# Sequence changes in a minibinder against Hahella arylesterase

Target, arylesterase from Hahella (possibly one domain of it): MLIATTAFAEEAPTKVLIVGDSLSASYGIPTEQSWAVLLEQSYDSSPISTVSQPSDSSQSSGSPQSSTPSQPSKPNTVIINASISGETTGGARQRLPQLLKTHLPDITIIELGGNDGLRGFPLQVIKTNLENMISQVLEHNSKPVLIGMRIPPNYGPQYTEGFFGIFQELAEQYELPLIPFFLDGIALDSSLMQSDGIHPNATAQPLLLDKVRQVLDPVLAEVH

Starting binder, 63 residues: MRNLYRVIAPTDPKLPIGAILVFMGDDPDDGDKARVAHLIVEYSFTVPKSKIEPVPDDEIIEF

Here is the predicted structure of the unmutated complex.
């Protein structure tokens, strides 16, 4: 039955690359429960396969679509997760050119820096690596989305505020969608954290997904 | 250099058992208490030293 091939010709899937650390790599939980897998599944329930066409385009005729341009159908979206537990901005910066070349993503989510901060790397190095990655993503016609973090004050308050501020500074400079603090509302709730005290558990994954979708869904609408 | 502790008994409602803390110093007003900060959130607390224990040096703390 060849009808499936004609459906393919209509629109290629939107590709989202995730480059992160253990917070994105399913550490300590079954992979199928990770927020990255849930993210793809949340778009798979899109009515693309069930939405018939254009006669349904009465969407615009009958309703003032301008009042709520919410996206009634989610585009076919594929998630490519290239996250590595323990990853730093330096390591990811080195891998990123080949990831961009191989996958040609429309959107690239960068969830890095926590390991750099825990290890006390110079803030200028962290910022330079993140800025380089943002520039590479833009040069490959992909839209960067940035996920920020906080770290403890064991290197002093100037370091911790400077670390957190890097994400805001880059998001403002490059006009990026930003999740300011990925574990906000999660890290202090033991029912959402693994016994190691630093990794969110499976119950937290839908909450992480919700944070990502709040930022990502508008970007997906812009791309298509 | 790590200066990390783990909560082992109830203390502050925002510090569940298992939470990782950074030791910031003794409480100047009570030698049985420590000033600590949460590893991820940066909130500071004063907790009884009896409610925390050192994280072993060989335990990997990373994302």
């Amino acid at each position: 039955m060849l009808i499936a091939t004609t459906a393919f010709a209509e629109e290629a899937p939107t590709k989202v690359l995730i480059v992160g650390d253990s917070l994105s790599a399913s550490y300590g939980i079954p992979t199928e429960q990770s927020w990255a897998v849930l993210l793809e599944q949340s778009y798979d329930s899109s009515p693309i396969s069930t939405v018939s066409q254009p006669s349904d385009s009465s969407q615009s005729s009958g309703s003032p679509q301008s009042s709520t341009p919410s996206q009634p159908s989610k585009p076919n979206t594929v998630i490519i997760n290239a996250s590595i537990s323990g990853e730093t901005t330096g390591g990811a910066r080195q891998r990123l050119p080949q990831l961009l070349k191989t996958h040609l993503p429309d959107i690239t989510i960068i969830e890095l820096g926590g390991n750099d901060g825990l290890r006390g790397f110079p803030l200028q190095v962290i910022k330079t690596n993140l800025e380089n990655m943002i520039s590479q993503v833009l040069e490959h016609n992909s839209k960067p989305v940035l996920i920020g973090m906080r770290i403890p004050p064991n290197y002093g308050p100037q370091y911790t505020e400077g670390f957190f501020g890097i994400f805001q500074e880059l998001a403002e400079q490059y006009e990026l969608p930003l999740i300011p603090f990925f574990l906000d509302g999660i890290a202090l709730d033991s029912s959402l954290m693994q016994s190691d005290g630093i990794h969110p558990n499976a119950t937290a994954q839908p909450l992480l997904l919700d944070k990502v979708r709040q930022v990502l869904d508008p970007v997906l609408a812009e791309v298509h | 250099m790590r200066n990390l502790y783990r909560v082992i008994a109830p203390t502050d409602p925002k510090l569940p058992i298992g939470a990782i803390l950074v030791f910031m110093g003794d409480d100047p007003d009570d030698g049985d208490k420590a000033r600590v900060a949460h590893l991820i959130v940066e909130y500071s607390f004063t907790v009884p030293k009896s409610k925390i224990e050192p994280v072993p040096d060989d335990e990997i703390i990373e994302f």

The site on the target consisted mostly of loops. It included a pocket lined by Asp21, Leu23, Gly114, Leu118 and Met149, a stretch from Arg150 to Asn154, and a nonpolar surface formed by Phe181, Leu183, Ala187, Leu188 and Ile198.

Each mutant was made from the best design so far and compared with it. All structures and binding effects here were predicted by computation, not measured in a laboratory.

## 1. H38A, L39H, Y43H, E62L

Binder His38 and Glu62 formed hydrogen bonds with target Ala187 and His199, respectively. Binder Leu39 touched target Leu118, Pro152 and Ile198, while His38 and Tyr43 met target Leu188. The call for this mutant was that predicted binding went far down, and it was discarded. No reliable bound position emerged, possibly because several anchors were disturbed at once.

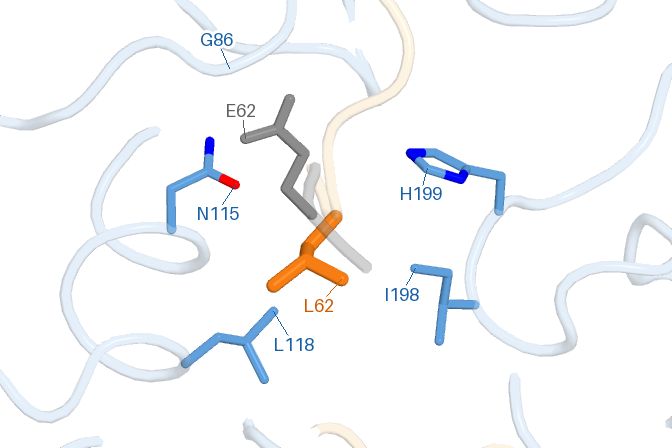
E62L, with the old side chain gray, the new one orange, and target residues including Asn115, Leu118 and His199 blue. The close-ups each come from a single predicted structure, whose polar contacts are dashed; the text goes by what most predictions agree on, which may be fewer bonds.

## 2. A37G, E42Y

The binder was altered at Ala37, which touched target Pro153, and Glu42, which formed a salt bridge with target Arg150. Its modelled grip stayed about as it was, so the starting design was retained. Gly37 only grazed target Pro153, while Tyr42 settled against it. Elsewhere, binder Pro13 gained a backbone hydrogen bond to target Ser190, and some packing on target Leu188 and Gly197 disappeared. Gains and losses may have cancelled.

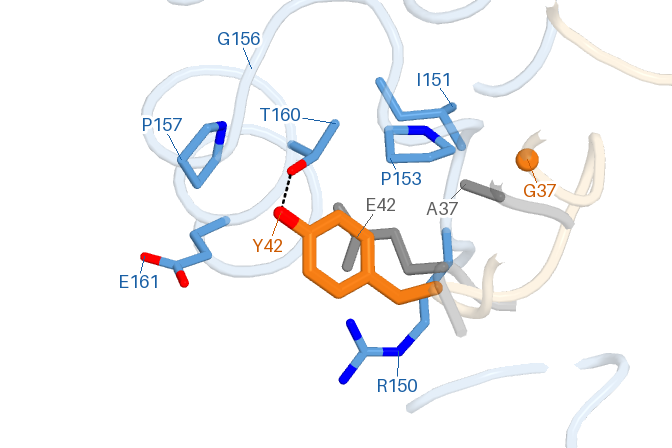
E42Y and A37G with target Arg150, Pro153 and Thr160.

## 3. I40L, F63T

Binder Ile40 lay against target Phe181, Leu183, Ala187 and Ile198. The binder's terminal Phe63 filled the pocket, its backbone hydrogen-bonded to target Gly86 and Asn115. Relative to the best design so far, these changes made a far poorer predicted binder and were rejected. The mutant could not be placed with confidence, probably because threonine is too small and polar to replace the ring.

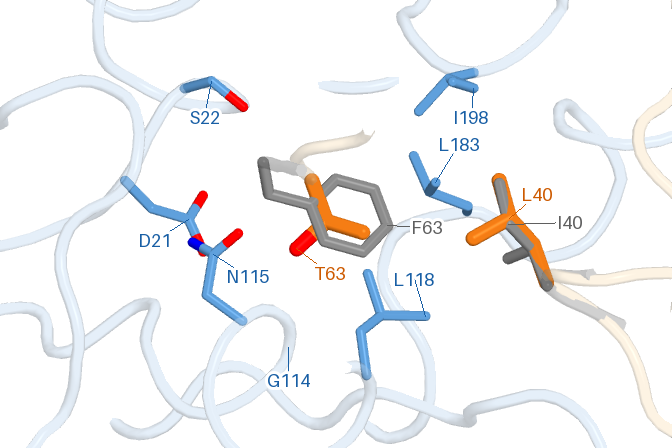
F63T and I40L with target Asp21, Leu118, Leu183 and Ile198.

## 4. R6N, E42M

Binder Arg6 brushed target Ser195 and Asp196, and Glu42 paired with target Arg150. For this mutant, computed affinity fell, and neither change was kept. Asn6 made no lasting contact, and Met42 traded the salt bridge for packing against target Arg150, Ile151 and Thr160. Binder Ile20 and Val22 lost contact with target Gly197 and Pro152, respectively. Either change could have been responsible.

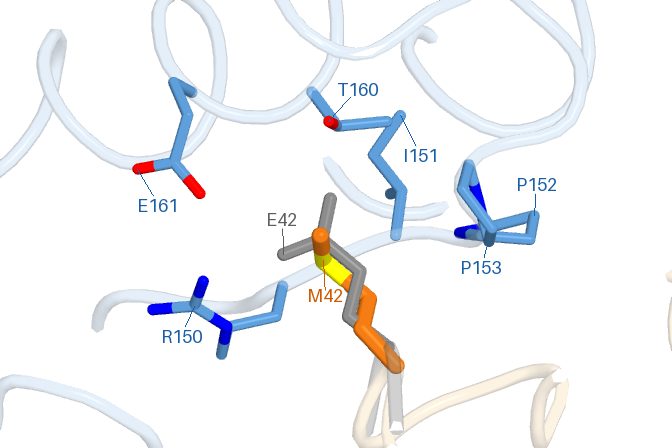
E42M with target Arg150, Ile151 and Thr160.

## 5. A37S, V41T

Binder Ala37 rested on target Pro153, and Val41 on target Phe181 and Leu188. The mutant was a keeper: it was predicted to bind better and became the best design so far. Both new residues retained those partners, while binder Lys14 eased away from target Leu188. Each change added a hydroxyl with little extra bulk, but the contacts did not explain the gain.

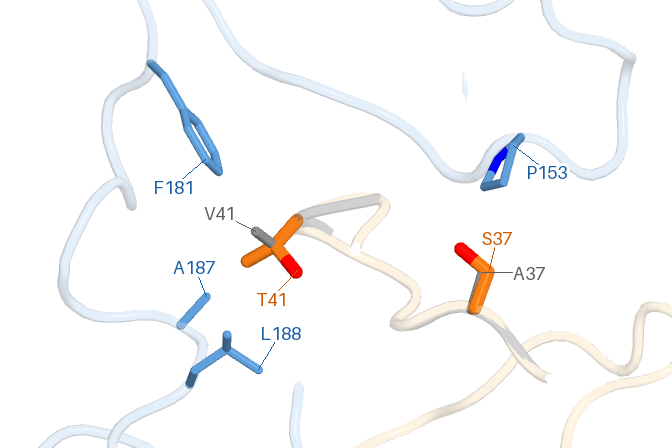
V41T and A37S with target Pro153, Phe181 and Leu188.

## 6. I40L, S44D

Binder Ile40 touched target Phe181, Leu183, Ala187 and Ile198, whereas Ser44 had no regular partner. The pair was predicted to be an improvement and was carried forward. Leu40 reached only target Ala187 and Ile198, Asp44 stayed unengaged, and binder Glu42 lost a contact with target Thr160. This reduced packing offered no explanation, and neither change could be credited alone.

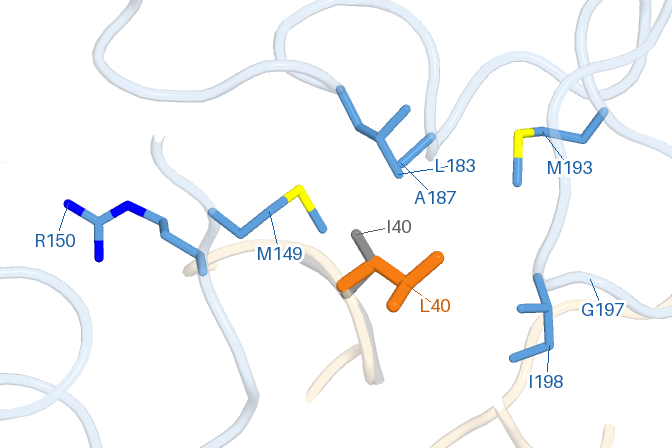
I40L with target Leu183, Ala187 and Ile198.

## 7. V22T, S37F, E42L, E62M

Binder Val22 and Ser37 covered target Pro152 to Asn154, while Glu42 and Glu62 formed salt bridges with target Arg150 and Arg119, respectively. The prediction put binding sharply down, and the mutant was set aside. No dependable complex was obtained. Crowding at position 37 and removal of both salt bridges were plausible causes.

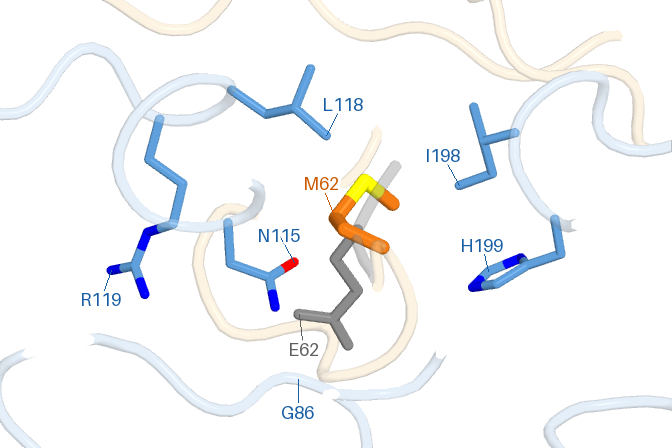
E62M with target Leu118, Arg119 and His199.

## 8. M24F, E42L, I61V, F63A

The binder was altered at Phe63 in the pocket and at Met24, Glu42 and Ile61, which met target Pro153, Arg150 and Ile198, respectively. Its predicted grip loosened greatly, and the changes were abandoned. Its placement was uncertain. Alanine would leave the pocket mostly empty, a likely cause, though the other changes may have contributed.

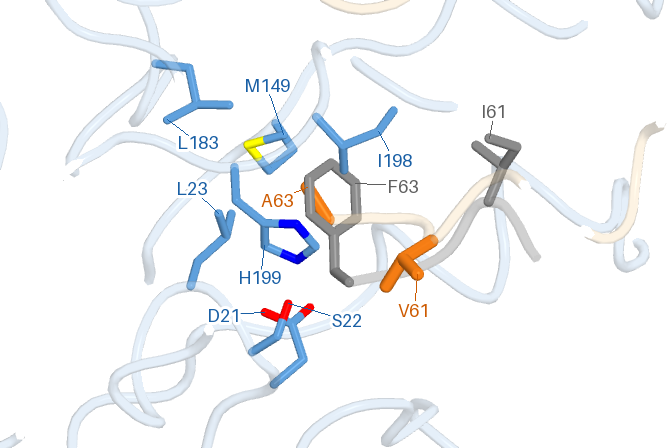
F63A and I61V, laid onto the earlier design's pose, with target Leu23, Met149 and Ile198.

## 9. P16S, H38L

Binder Pro16 touched target Leu188 and Ser190, and His38 touched target Ala187 and Leu188. Against the best design so far, this pair made a much poorer binder in the model and was not adopted. Ser16 merely skimmed target Ser190, and Leu38 held only target Leu188. Contacts also shifted along binder residues 39 to 41, suggesting that one or both original rings helped seat the binder.

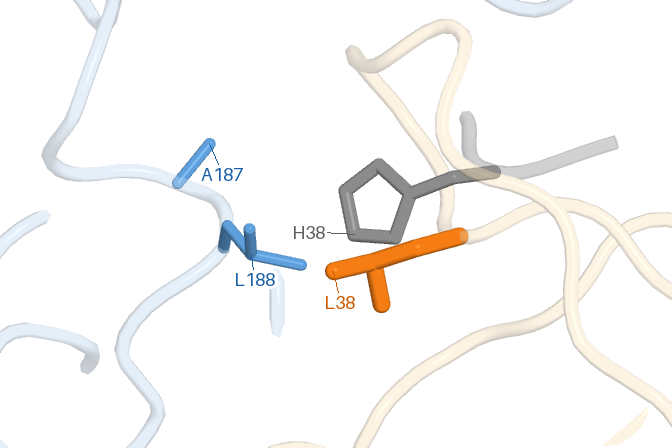
H38L with target Ala187 and Leu188.

## 10. M24I, D44T

Binder Met24 leaned on target Pro153, and Asp44 had no stable contact. Expected affinity fell for this mutant, leaving the best design so far unchanged. Neither new residue engaged the target consistently. The shorter, branched isoleucine probably lacked methionine's reach, although an effect at position 44 was not excluded.

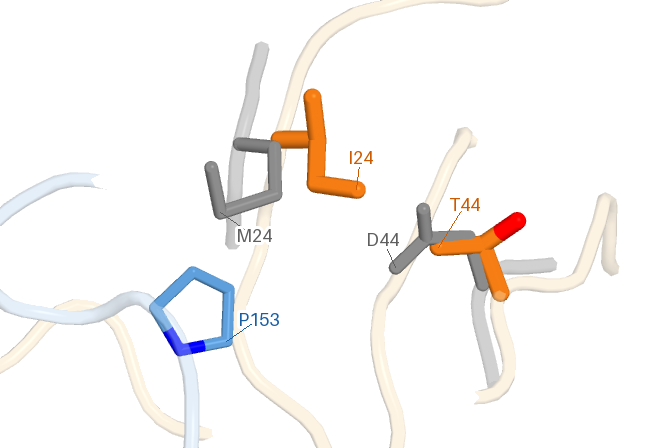
M24I and D44T with target Pro153.

## 11. L40I, F63H

Binder Leu40 contacted target Ala187 and Ile198, and Phe63 occupied the pocket. The mutant was dropped, with far worse predicted binding. It had no well-defined bound arrangement. Because earlier designs had accommodated Ile40, the likelier cause was histidine, whose smaller, polar ring may suit the pocket's nonpolar side chains poorly.

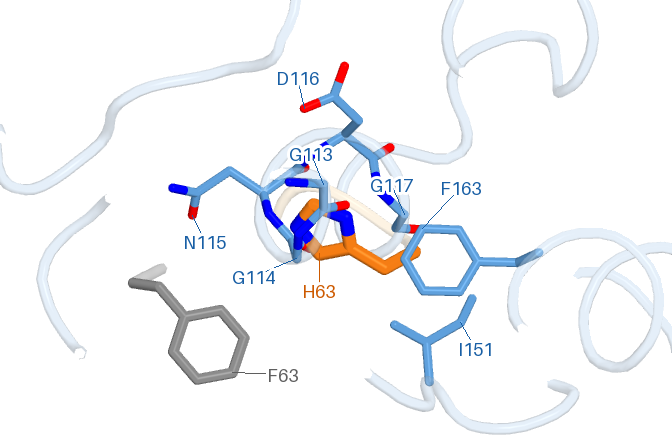
F63H, laid onto the earlier design's pose, with target Gly114, Asn115 and Ile151.

## 12. G25D, L39F

Binder Gly25 made no persistent contact, and Leu39 sat against target Leu118 and Pro152. The pair was a predicted setback and was left behind. Phe39 kept the same partners, Asp25 found none, and binder Arg2 gained a backbone hydrogen bond to target Asn154. The contacts did not account for the decline; replacing glycine with a charged residue may have strained the binder's strand.

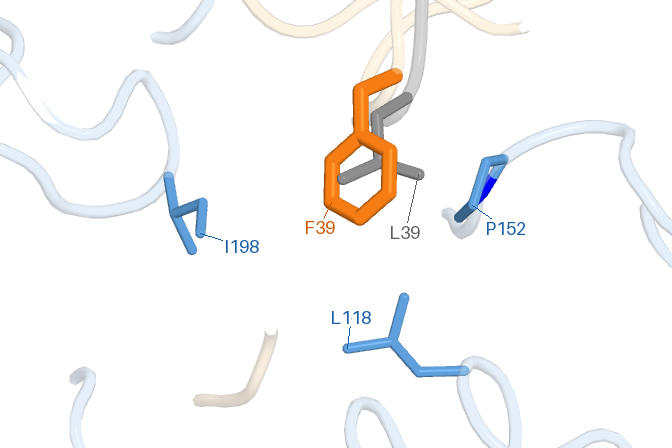
L39F with target Leu118, Pro152 and Ile198.

## 13. I61E, E62R

Binder Ile61 touched target Ile198, while Glu62 paired with target Arg119 and made a backbone hydrogen bond to target His199. The computed call was that binding went steeply down, and the mutant was rejected. No trustworthy pose was found. Placing a charge beside target Ile198 and another arginine near target Arg119 could both have been costly.

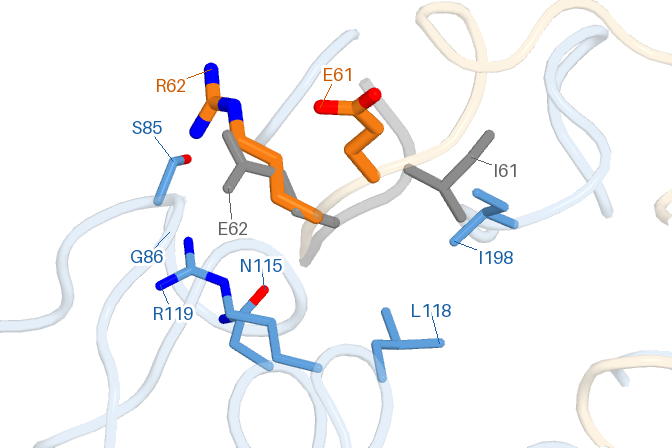
E62R and I61E with target Arg119 and Ile198.

## 14. K14E, P16E, L39I, Y43K

The binder was altered at Lys14, Pro16 and Tyr43, all beside target Leu188, and at Leu39, which touched target Leu118 and Pro152. Its modelled grip became much looser, so the mutant was discarded. Glu16 hydrogen-bonded to target Ser190 but left Leu188, and Ile39 exchanged target Leu118 for Ile198, which binder Ile20 no longer reached. Contacts at positions 14 and 43 were unchanged, tentatively implicating positions 16 or 39.

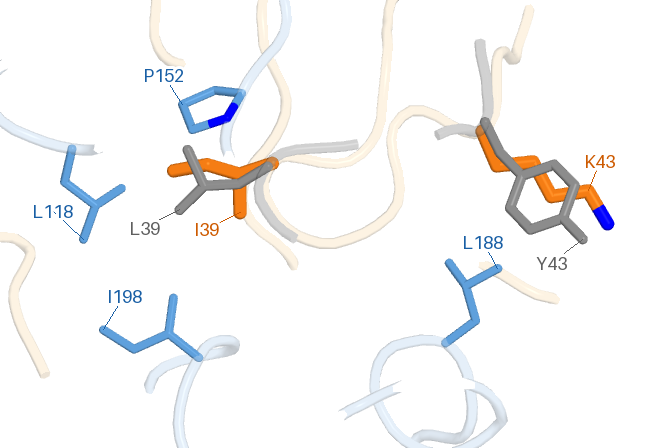
L39I and Y43K with target Leu118, Pro152, Leu188 and Ile198.

## 15. L40I, E42G, Y43K, E53K

Binder Leu40 touched target Ala187 and Ile198, Glu42 paired with target Arg150, Tyr43 met target Leu188, and Glu53 had no steady partner. Relative to the best design so far, these changes made a better predicted binder, and all were kept. Ile40 regained target Phe181 and Leu183, Gly42 gave up the salt bridge, Lys43 still met target Leu188, and Lys53 remained unengaged. Broader nonpolar packing may have helped, but Leu40 had also appeared in an improved mutant, so the credit could not be assigned.

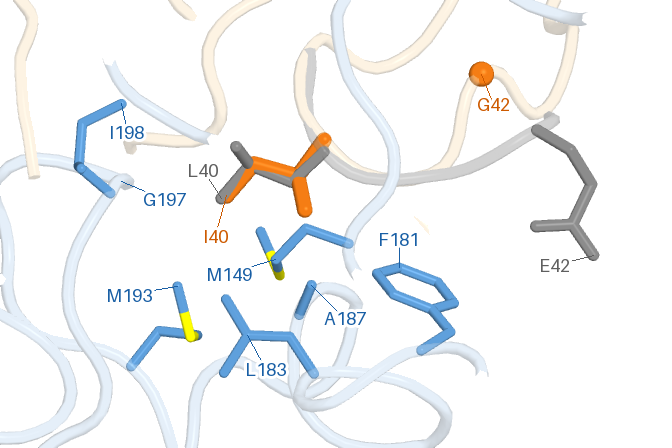
L40I and E42G with target Phe181, Leu183, Ala187 and Ile198.

## 16. F45Y, F63N

Binder Phe45 lay against target Leu188, and Phe63 sat in the pocket. For this mutant, predicted affinity fell sharply, and it was not retained. The model could not settle on a complex, probably because the small, polar asparagine could not reproduce the ring's packing.

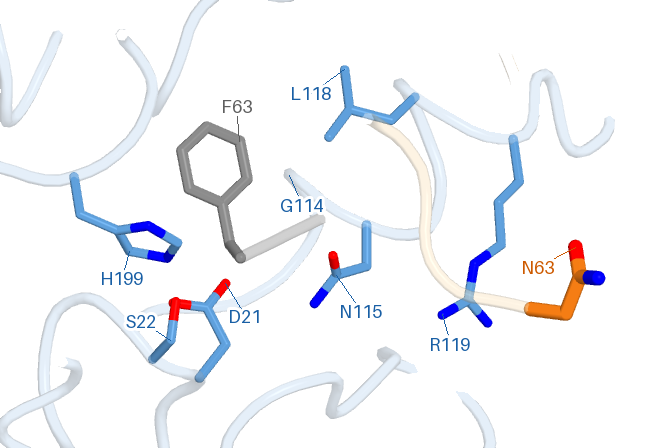
F63N, laid onto the earlier design's pose, with target Asp21, Gly114 and Leu118.

## 17. P16K, F63R

Binder Pro16 contacted target Leu188 and Ser190, while Phe63 filled the pocket. This mutant was dropped, as it was expected to bind far worse. Its position on the target was unresolved. Burying arginine's charge was plausibly unfavorable, and losing the proline may have added to the cost.

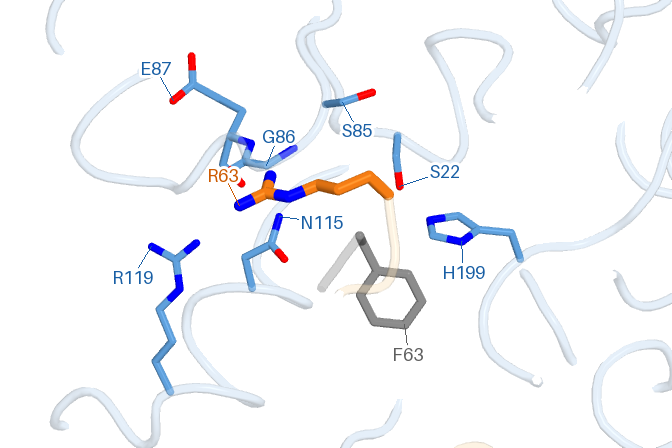
F63R, laid onto the earlier design's pose, with target Gly86, Asn115 and Arg119.

## 18. L39F, F63Y

Binder Leu39 now touched only target Pro152, and Phe63 held the pocket. The pair was predicted to be roughly a wash and was not carried forward. Tyr63 preserved the pocket contacts and added backbone hydrogen bonding with target Ser22. Phe39 also reached target Leu118, and binder Arg2 hydrogen-bonded to target Asn154. The pocket apparently accepted another six-membered aromatic ring, though the added contacts brought no clear benefit.

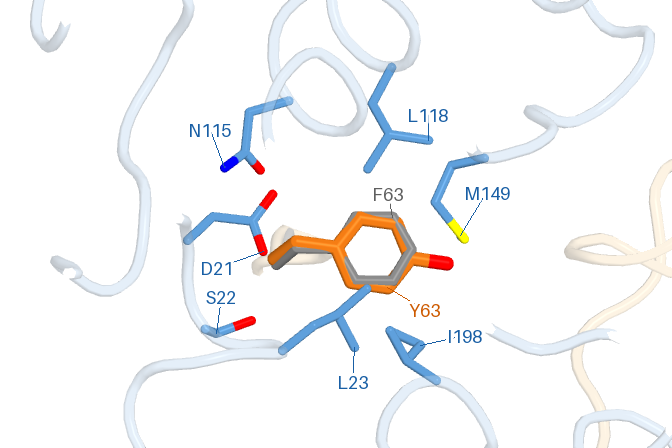
F63Y with target Ser22, Leu23, Leu118 and Met149.

## The best design and what the predictions favor

Mutant 15 was the best overall: MRNLYRVIAPTDPKLPIGAILVFMGDDPDDGDKARVSHLITGKDFTVPKSKIKPVPDDEIIEF

It differed from the start by A37S, V41T, E42G, Y43K, S44D and E53K. Its predicted binding was far better, and its interface was modelled with confidence.

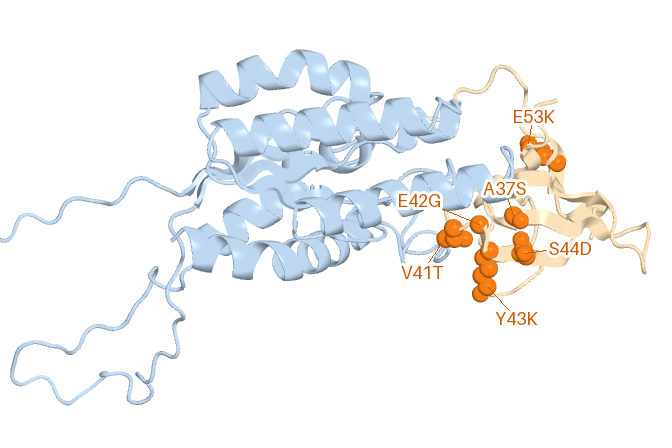
The final complex, with the target pale blue, the binder pale orange, and side chains that differ from the start as orange spheres.

Above all, the predictions favor phenylalanine or tyrosine at binder position 63, filling the pocket while the backbone bonds to target Gly86 and Asn115. Every mutant with alanine, threonine, asparagine, histidine or arginine there lost its defined pose, although each carried other changes. Beside it, they favor nonpolar Ile61 against target Ile198 and acidic Glu62 facing target Arg119.

They also favor isoleucine or leucine at position 40 on the nonpolar surface, a nonpolar residue at 39 against target Pro152, and Pro16 and His38 around target Leu188. Near target Pro153, methionine at 24 and a small residue at 37 appear suitable, while the salt bridge from position 42 seems dispensable. The changes to avoid are those that recurred in the largest predicted losses: emptying the pocket or making its occupant strongly polar, removing the negative charge at 62, and replacing Pro16 or His38.